The target is SdhE, the FAD assembly factor of Gammaproteobacteria, a small protein that helps attach FAD to succinate dehydrogenase. The binder is an antibody Fv, made of a heavy and a light variable domain. All structures and binding effects described here are computed predictions; none has been measured.

Target sequence: MKNLQEKRQRLRWQCRRGMLELDLILQAFFDKNYLTLVPNDQDLFEQLLTYSDQELYSYLIKRQPMTDRAMQALMERISCGG
Starting binder, heavy chain then light chain: VH: EVKLVESGGGLVQPGGSLTLSCATSGFTFSDSSMYWVRQTPEKRLEWVAYIFYLLGYIYYSDAVKGRFTISRDNAKNTLFLQMSRLKSEDTAVYYCARLEEYSLDYWGQGTSVTVSS VL: DVVMTQTPLSLPVSLGDQASISCRSSQSFVYSNGNINLHWYLQKPGQSPKLLIYKVSDRASGVPDRFSGSGSGTDFTLKISRVEAEDLGVYFCSQRQPGVATTFGGGTKLEIK

Predicted structure:
């Protein structure tokens, strides 16, 4: 059976994209916040990691707005460091 | 068009100090990450320092940590490298370079620093 | 620390020849999305380095298709299918591991005979 520690290691690995700016902010946010997020926000973070590198760069680094209010709120937290 | 122009290099004695500047234009500097990279007289390229556009993300190579300070002035679109306690092994051409996504896509022309007695 | 080893150190060629430059890294990194941060720069005489190839094989803007990059694991190659006079200079490979540190190979000087 999968356990929480295996899931955390996989998600942390998925925070590393090879775009340095993304890698810095995603890993810092994950390490600081993921375990204390409410379950719905944990699910949003996992969904966020399925976005393409170009989408994440556009929303997190270049701060382009998006229509999904819950995801935008999470992306704003990540962009600001928590 | 993206432009990066370094200045402030020169001849200094060991133990001296020097501040390099990198004037930028043609892109939104306040959203950009920047490196200083140097090229030794043997033509080796070595990264020196990195500054992210978010606060608190500043990094140095081990060779310069504690002696050099990278900084930026977003209002003036200018990157800086303050160098102190200079050594002969700091002799190099110093480039500023922009990190875009994966790589250093634009480099300046470089400014020469010579540390010798 | 990651060590990048380039061979040859000097590569004399005639115009129109194919040239091949090797870059080996001491460590392999593939990111979660399959990316490899292996890049090539060209420094022409009297100029600063310029990005030529990024992510192993993607040509930077304005780079002719006679330049191609390939490789995987720790072994990477830059090929020039037909060397032209403007191709001379020093070629550097570069790798960024997770983190900010960027390491460069020692360079390969392409010389036209």
């Amino acid at each position: 059976m999968k356990n929480l520690q295996e899931k955390r290691q996989r998600l942390r690995w998925q925070c590393r994209r090879g775009m340095l700016e993304l890698d810095l902010i995603l890993q810092a946010f994950f390490d600081k916040n993921y375990l204390t997020l409410v379950p719905n926000d944990q699910d949003l973070f996992e969904q966020l990691l399925t976005y393409s590198d170009q989408e994440l760069y556009s929303y997190l680094i270049k701060r382009q707005p998006m229509t999904d209010r819950a995801m935008q709120a999470l992306m704003e937290r990540i962009s600001c460091g928590g | 068009e993206v432009k990066l122009v370094e200045s402030g290099g020169g001849l200094v004695q060991p133990g001296g100090s020097l501040t390099l500047s990198c004037a930028t234009s043609g892109f939104t500097f306040s959203d950009s990450s920047m490196y200083w990279v140097r090229q030794t007289p043997e033509k080796r390229l070595e990264w020196v320092a990195y500054i992210f556009y978010l606060l608190g993300y500043i990094y140095y190579s081990d060779a310069v940590k504690g002696r050099f300070t990278i900084s930026r002035d977003n209002a003036k679109n200018t990157l800086f490298l303050q160098m102190s306690r200079l050594k002969s092994e700091d002799t190099a051409v110093y480039y500023c370079a922009r990190l875009e996504e994966y790589s250093l896509d634009y480099w300046g022309q470089g400014t020469s620093v010579t540390v010798s007695s | 620390d990651v060590v990048m080893t380039q061979t040859p150190l000097s590569l004399p060629v005639s115009l129109g020849d194919q040239a091949s430059i090797s870059c080996r890294s001491s460590q392999s990194f593939v990111y979660s999305n399959g990316n490899i941060n292996l890049h090539w720069y060209l420094q022409k005489p009297g100029q600063s380095p310029k990005l030529l190839i990024y992510k192993v094989s993607d040509r930077a803007s304005g780079v002719p298709d006679r330049f191609s990059g390939s490789g995987s694991g720790t072994d990477f190659t830059l090929k020039i299918s037909r060397v032209e006079a403007e191709d001379l200079g020093v070629y550097f490979c570069s790798q960024r591991q997770p983190g900010v540190a960027t390491t460069f190979g020692g360079g390969t000087k392409l010389e036209i005979k």

Residues are numbered sequentially along each chain shown, not by an antibody scheme. Binder residues are always labelled heavy or light; a residue without either label belongs to the target.

The starting design sits across a helical face of SdhE and the loop beside it. The heavy chain covers the helices: heavy Tyr50, Tyr57 and Tyr59 rest on Leu24, heavy Phe52 lies against Glu21 and Ile25, and heavy Ser33 hydrogen-bonds to Glu21. Heavy Tyr53 reaches the backbone of Ile61, while heavy Glu100 and Tyr102 hydrogen-bond to Tyr57 and Asp53. The light chain holds the loop: light Tyr31 lies over Arg16, Arg17 and Gly18, and light Ser32, Asn33, Asn35, Asn37 and Arg96 all hydrogen-bond to loop backbone. This design is the first parent sequence, against which the first step is compared.

The first step is the substitution of light tyrosine 31 to phenylalanine, in the first light-chain loop. The affinity of this variant, set against the parent sequence, is predicted to come out even. Light Phe31 still covers Arg16, Arg17 and Gly18, although the neighbouring light Asn33 loses its contacts with Arg17. The ring probably does most of the work here, since the tyrosine hydroxyl has no recorded bond to the target. The parent sequence is kept.

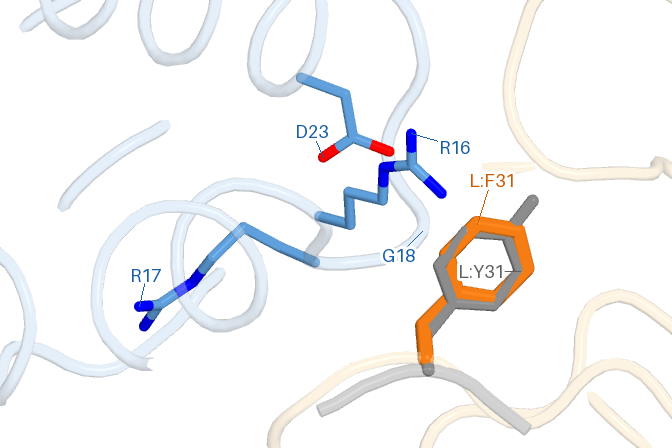
Light tyrosine 31 (gray) and its phenylalanine replacement (orange) beside target residues Arg16, Arg17 and Gly18 (blue). These views use one predicted model apiece and draw its polar contacts as dashes; only those that persist from model to model count as bonds in the text.

The next step takes heavy tyrosine 53 to histidine, in the second heavy-chain loop. The predicted outcome of this substitution is a complex with the target that is essentially unchanged in stability. Heavy His53 keeps the hydrogen bond to the backbone of Ile61. Heavy Phe52, Leu54 and Leu55 gain contacts with Leu24, Ile61 and Cys80, while heavy Tyr102 and light Asn35 lose their hydrogen bonds to Asp53. These gains and losses may roughly cancel. The parent sequence again stays as it was.

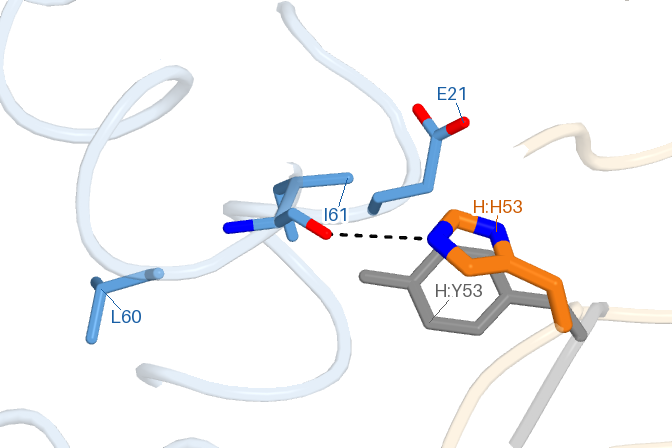
Heavy tyrosine 53 to histidine, drawn with target residues Glu21, Leu60 and Ile61.

Heavy tyrosine 57 to tryptophan follows, in the same loop. What this substitution produces, where the target is concerned, is predicted to be tighter binding, by a clear margin. Heavy Tyr57 touches only Leu24; heavy Trp57 spreads over Leu24, Ile25 and Ala28. The likely reason is the larger aromatic surface set against an apolar stretch of helix. The gain comes despite the loss of two hydrogen bonds, from heavy Glu100 to Tyr57 and from heavy Tyr102 to Asp53. The variant becomes the new parent sequence.

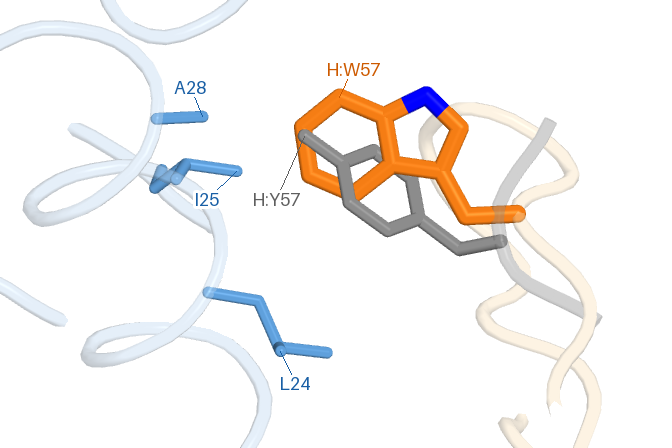
Heavy tyrosine 57 to tryptophan, drawn with target residues Leu24, Ile25 and Ala28.

The following step pairs light serine 32 to tryptophan with light arginine 96 to valine. It seems from the prediction that this variant binds the target less strongly than the parent sequence. Light Ser32 lies against Trp13 and Gln14 and bonds twice with the backbone of Arg16. Light Trp32 adds contact with Arg17 but exchanges those bonds for one to the backbone of Gln14. Light Arg96 hydrogen-bonds to the backbone of Gly18 and packs against Leu20; light Val96 only grazes both. Lost polar contacts may explain the decline, but the pair cannot be separated. The parent sequence is retained.

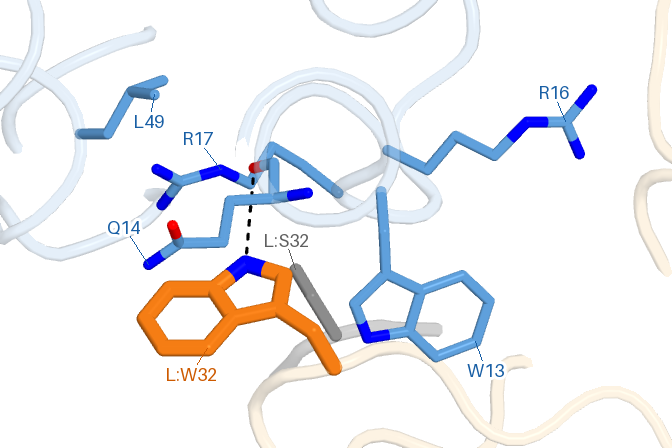
Light serine 32 to tryptophan, drawn with target residues Trp13, Gln14, Arg16, Arg17 and Leu49.

Next, light tyrosine 31 is taken to tryptophan. Following this substitution, the complex with the target is predicted to be far less stable. Light Tyr31 sits over Arg16, Arg17 and Gly18, whereas the position of light Trp31 cannot be modelled dependably, so its contacts are unknown. A plausible reading is that the bulkier double ring does not fit where a single ring does. The parent sequence does not change.

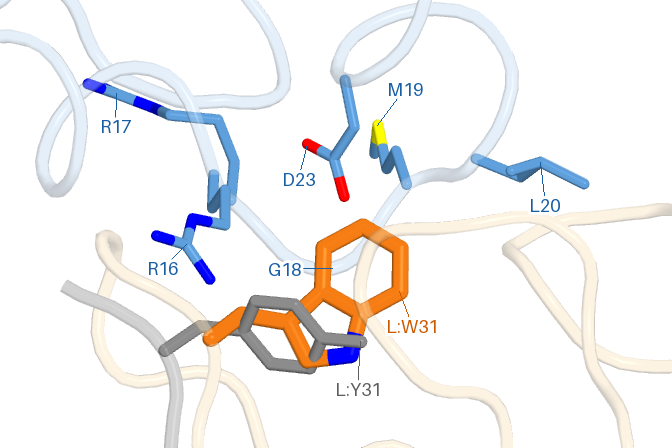
Light tyrosine 31 to tryptophan, with the variant laid onto the earlier design's pose, near target residues Arg16, Arg17, Gly18 and Leu20.

Two neighbours change together in the next step: light tyrosine 31 to valine and light serine 32 to arginine. In this binder, the double substitution is predicted to reduce binding severely. Light Val31 still touches Arg16, Arg17 and Gly18. Light Arg32 reaches Trp13, Gln14 and the backbone of Leu49, but it also brings a positive charge close to that of Arg17, and light Asn33 and Asn35 lose their hydrogen bonds to the Arg17 backbone. Charge repulsion may contribute, though the two substitutions are not tested apart. The parent sequence stands.

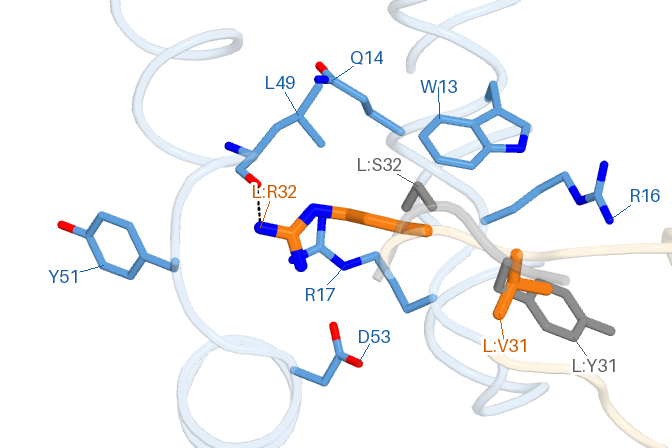
Light tyrosine 31 to valine and light serine 32 to arginine, drawn with target residues including Trp13, Gln14, Arg16 and Arg17.

Another pair follows: heavy tyrosine 59 to glutamate and light serine 32 to glutamate. The affinity of this variant, set against the parent sequence, is predicted to come out far behind. Heavy Tyr59 rests on Leu24 and light Ser32 on Trp13, Gln14 and Arg16; neither glutamate holds a lasting contact with the target, and the whole binder moves to a different pose. Replacing an aromatic ring on Leu24 with a charge is a likely contributor, but the share of each substitution is unknown. The parent sequence remains in place.

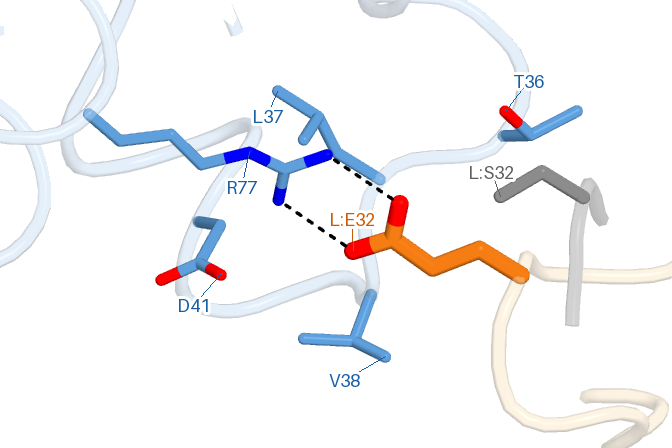
Light serine 32 to glutamate, with the old binder laid onto the new pose, near target residues Thr36, Leu37, Val38, Asp41 and Arg77.

Heavy tyrosine 53 is now taken to aspartate. The predicted outcome of this substitution is a strongly destabilized complex with the target. In the parent sequence, heavy Tyr53 packs against Glu21 and Ile61 and hydrogen-bonds to the backbone of Ile61. Heavy Asp53 keeps none of this, and heavy Tyr50 and Phe52 lose contact with Leu24. A new salt bridge from heavy Asp31 to Lys62 does not compensate. A short, negative side chain is probably a poor match for a site beside Glu21. The parent sequence is unaltered.

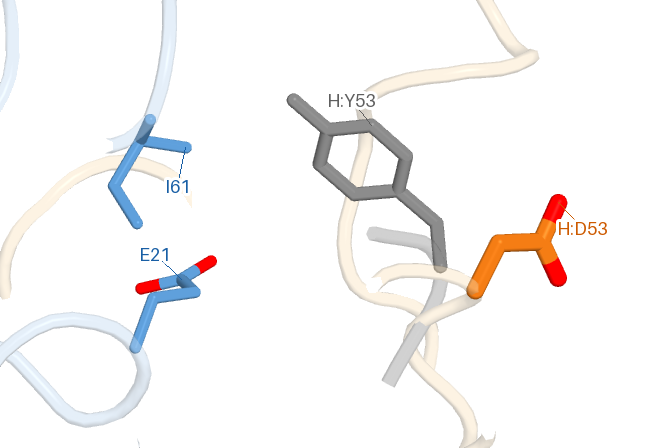
Heavy tyrosine 53 to aspartate, drawn with target residues Glu21 and Ile61.

The next step is heavy tryptophan 57 to arginine. What this substitution produces, where the target is concerned, is predicted to be much weaker binding. Heavy Trp57 covers Leu24, Ile25 and Ala28; heavy Arg57 has no reliably modelled position. A charged side chain is likely to be a poor partner for these three apolar residues. The parent sequence keeps its tryptophan.

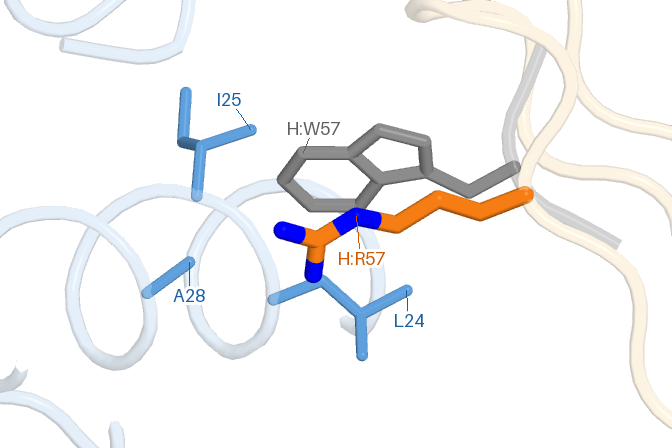
Heavy tryptophan 57 to arginine, drawn with target residues Leu24, Ile25 and Ala28.

Heavy phenylalanine 52 to tyrosine comes next. It seems from the prediction that this variant binds the target far less strongly than the parent sequence. Heavy Tyr52 still packs against Glu21 and Ile25 but no longer against Leu24. Elsewhere, heavy Leu54 leaves Ile61 and light Ser32 loses its backbone pairing with Arg16. The added hydroxyl may sit poorly in this largely apolar spot, yet the contacts do not fully explain so large a drop. The parent sequence carries on.

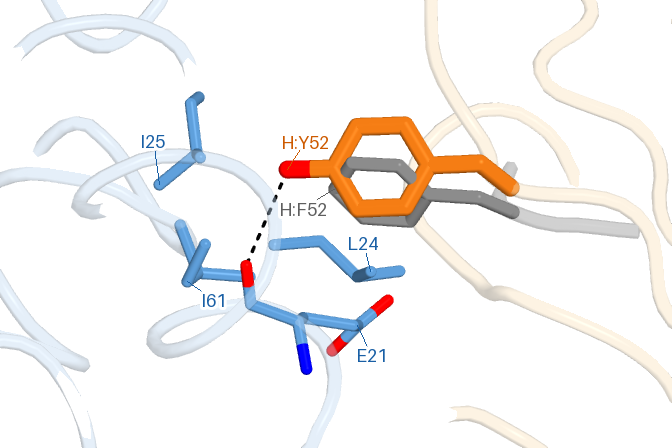
Heavy phenylalanine 52 to tyrosine, drawn with target residues Glu21, Leu24, Ile25 and Ile61.

The step after that is light asparagine 33 to aspartate. Following this substitution, the complex with the target is predicted to be far less stable. Light Asn33 hydrogen-bonds to the backbone of Arg17 and to Asp53. Light Asp33 cannot be placed with confidence. The likely problem is charge: aspartate would set one negative group near another, that of Asp53, where the neutral asparagine can form a hydrogen bond. The parent sequence holds.

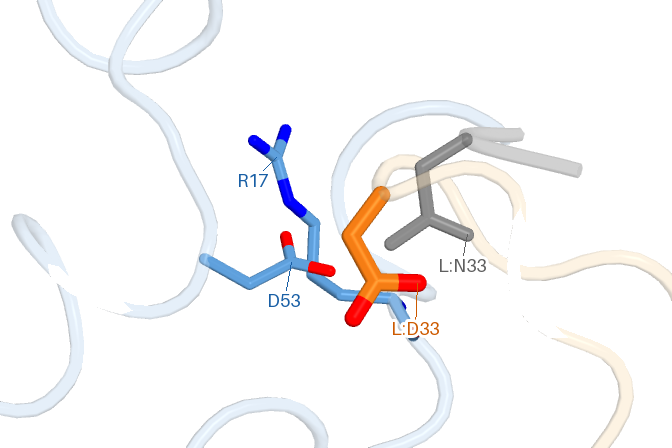
Light asparagine 33 to aspartate, with the variant laid onto the earlier design's pose, near target residues Arg17 and Asp53.

Heavy tryptophan 57 is then taken to phenylalanine. In this binder, the substitution is predicted to reduce binding, plainly but not drastically. Heavy Phe57 still touches Leu24 and Ala28 but misses Ile25, and heavy Tyr53 loses its hydrogen bond to the backbone of Ile61. Heavy Glu100 regains its bond to Tyr57. The smaller ring probably covers too little of the helix. The parent sequence is not replaced.

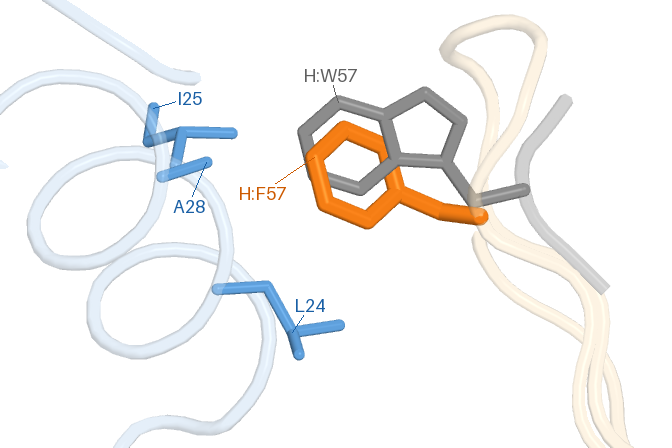
Heavy tryptophan 57 to phenylalanine, drawn with target residues Leu24, Ile25 and Ala28.

A further pair combines heavy serine 33 to arginine with light asparagine 37 to serine. The affinity of this variant, set against the parent sequence, is predicted to come out far behind. Heavy Ser33 hydrogen-bonds to Glu21, and light Asn37 to the backbone of Gly18. Neither replacement has a trustworthy modelled position, so the contacts offer no clear cause, and the blame cannot be divided. The parent sequence persists.

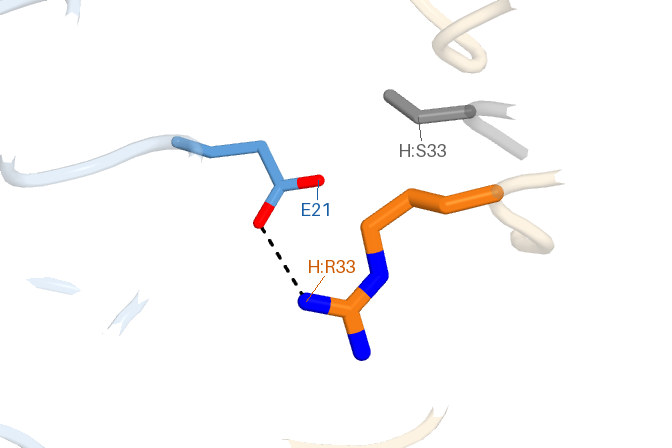
Heavy serine 33 to arginine, drawn with target residue Glu21.

The third heavy-chain loop changes next, with heavy leucine 99 to isoleucine and heavy tyrosine 102 to aspartate. The predicted outcome of this pair is a complex with the target that is about as stable as before. Heavy Ile99 keeps Leu20 but not Glu21, and heavy Asp102 gives up the packing of heavy Tyr102 on Gly18 and Met19. In return, light Arg96 forms a salt bridge with Asp23, and heavy Trp57 reaches Gly81. These new contacts may offset the losses. The parent sequence is carried forward without the pair.

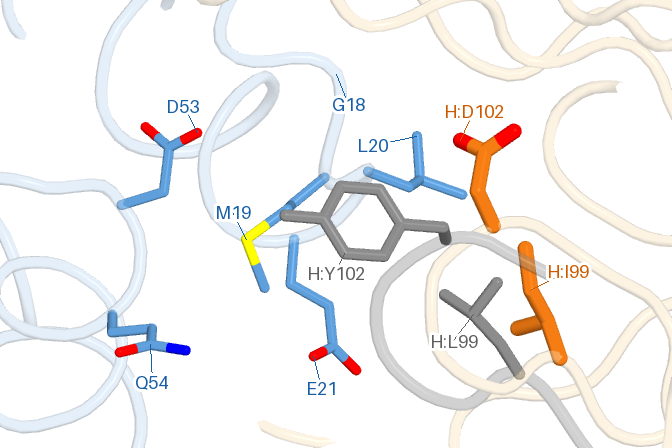
Heavy leucine 99 to isoleucine and heavy tyrosine 102 to aspartate, drawn with target residues including Gly18, Met19, Leu20 and Glu21.

The next step joins heavy tyrosine 53 to leucine with heavy tryptophan 57 to tyrosine. What this pair produces, where the target is concerned, is predicted to be weaker binding. Heavy Leu53 makes no lasting contact in place of the Glu21 and Ile61 contacts of heavy Tyr53, and heavy Tyr57 touches only Leu24. Given the earlier gain from the reverse change at heavy 57, the smaller ring probably accounts for part of the loss; the share due to leucine is unresolved. The parent sequence stays.

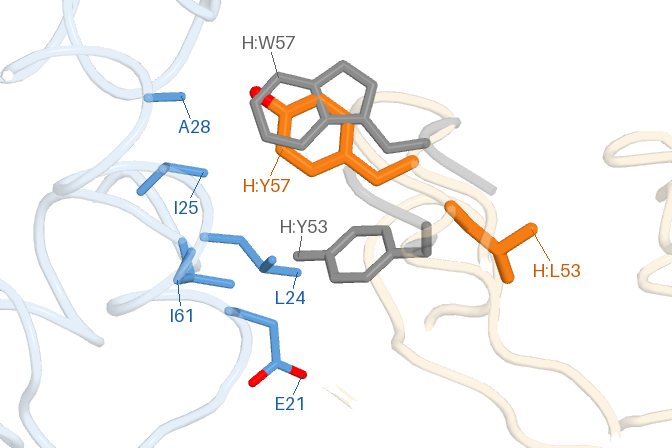
Heavy tyrosine 53 to leucine and heavy tryptophan 57 to tyrosine, drawn with target residues Glu21, Leu24, Ile25, Ala28 and Ile61.

Two substitutions seen singly before now come together: heavy tyrosine 53 to histidine and light tyrosine 31 to phenylalanine. It seems from the prediction that this variant binds the target more strongly than the parent sequence, by a clear margin. Heavy His53 gives up Ile61 and hydrogen-bonds to Glu21 instead, while light Phe31 keeps its place over Arg16, Arg17 and Gly18. Light Arg96 gains a salt bridge with Asp23, and heavy Tyr102 a hydrogen bond to Asp53. The added polar contacts may explain the gain. Each change alone was neutral before heavy Trp57 was present, so neither can claim the credit. This variant becomes the parent sequence.

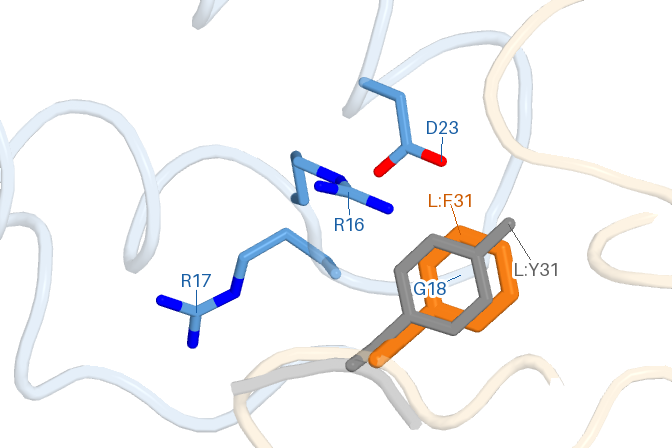
Light tyrosine 31 to phenylalanine, drawn with target residues Arg16, Arg17, Gly18 and Asp23.

Light asparagine 33 to aspartate is then tried again, on this new background. Following this substitution, the complex with the target is once more predicted to be far less stable. Light Asn33 still bonds to the backbone of Arg17 and to Asp53, and light Asp33 again has no dependable position. Repulsion from Asp53 remains the likeliest reason. The parent sequence is unchanged.

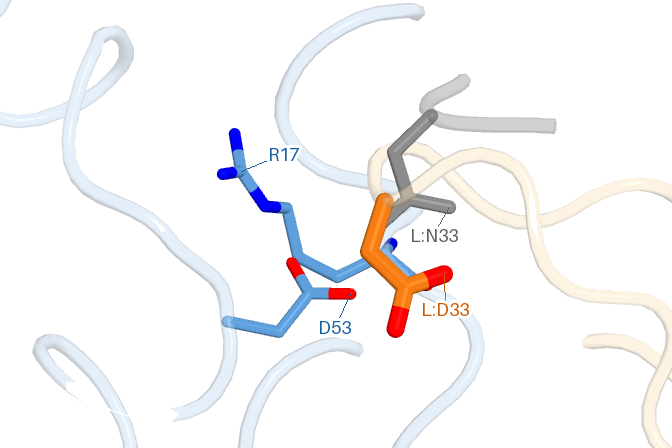
Light asparagine 33 to aspartate, with the variant laid onto the earlier design's pose, near target residues Arg17 and Asp53.

The overall best design is therefore the starting binder with three substitutions: heavy tyrosine 53 to histidine, heavy tyrosine 57 to tryptophan and light tyrosine 31 to phenylalanine. It is predicted to bind far more strongly than the starting design, though its modelled interface deserves only moderate confidence.

Final binder, heavy chain then light chain: VH: EVKLVESGGGLVQPGGSLTLSCATSGFTFSDSSMYWVRQTPEKRLEWVAYIFHLLGWIYYSDAVKGRFTISRDNAKNTLFLQMSRLKSEDTAVYYCARLEEYSLDYWGQGTSVTVSS VL: DVVMTQTPLSLPVSLGDQASISCRSSQSFVFSNGNINLHWYLQKPGQSPKLLIYKVSDRASGVPDRFSGSGSGTDFTLKISRVEAEDLGVYFCSQRQPGVATTFGGGTKLEIK

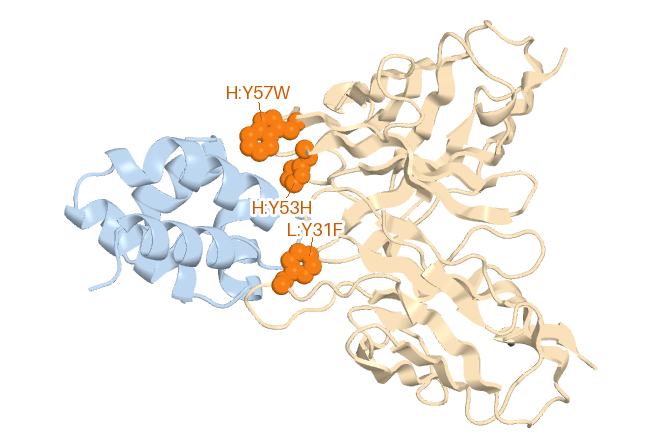
The whole final complex, with the target in pale blue, the binder in pale orange and the side chains that differ from the start as orange spheres.

What the predictions favor against SdhE is a broad apolar surface on the helix, framed by neutral polar groups on the loop. Heavy 57 wants tryptophan over Leu24, Ile25 and Ala28; tyrosine and phenylalanine are predicted to be weaker there, and arginine much weaker. Heavy 52 wants phenylalanine, since even an added hydroxyl is costly. Heavy 53, near Glu21 and Ile61, accepts tyrosine or histidine but not aspartate; leucine was tried only alongside a loss at heavy 57.

On the loop, light 31 wants a single aromatic ring, phenylalanine or tyrosine, over Arg16, Arg17 and Gly18, and tryptophan is best avoided. Light 33 wants asparagine, and aspartate facing Asp53 fails on both backgrounds. Light 32 is best left as serine: tryptophan, arginine and glutamate all accompany losses, though always with a second substitution. The same doubt covers heavy Ser33, heavy Tyr59, light Asn37 and light Arg96, whose replacements were tested only in losing pairs; keeping them is the cautious choice. Heavy 99 and 102 appear more tolerant, at least when changed together. Above all, the predictions advise against placing charge on the apolar helix face or negative charge beside Glu21 and Asp53.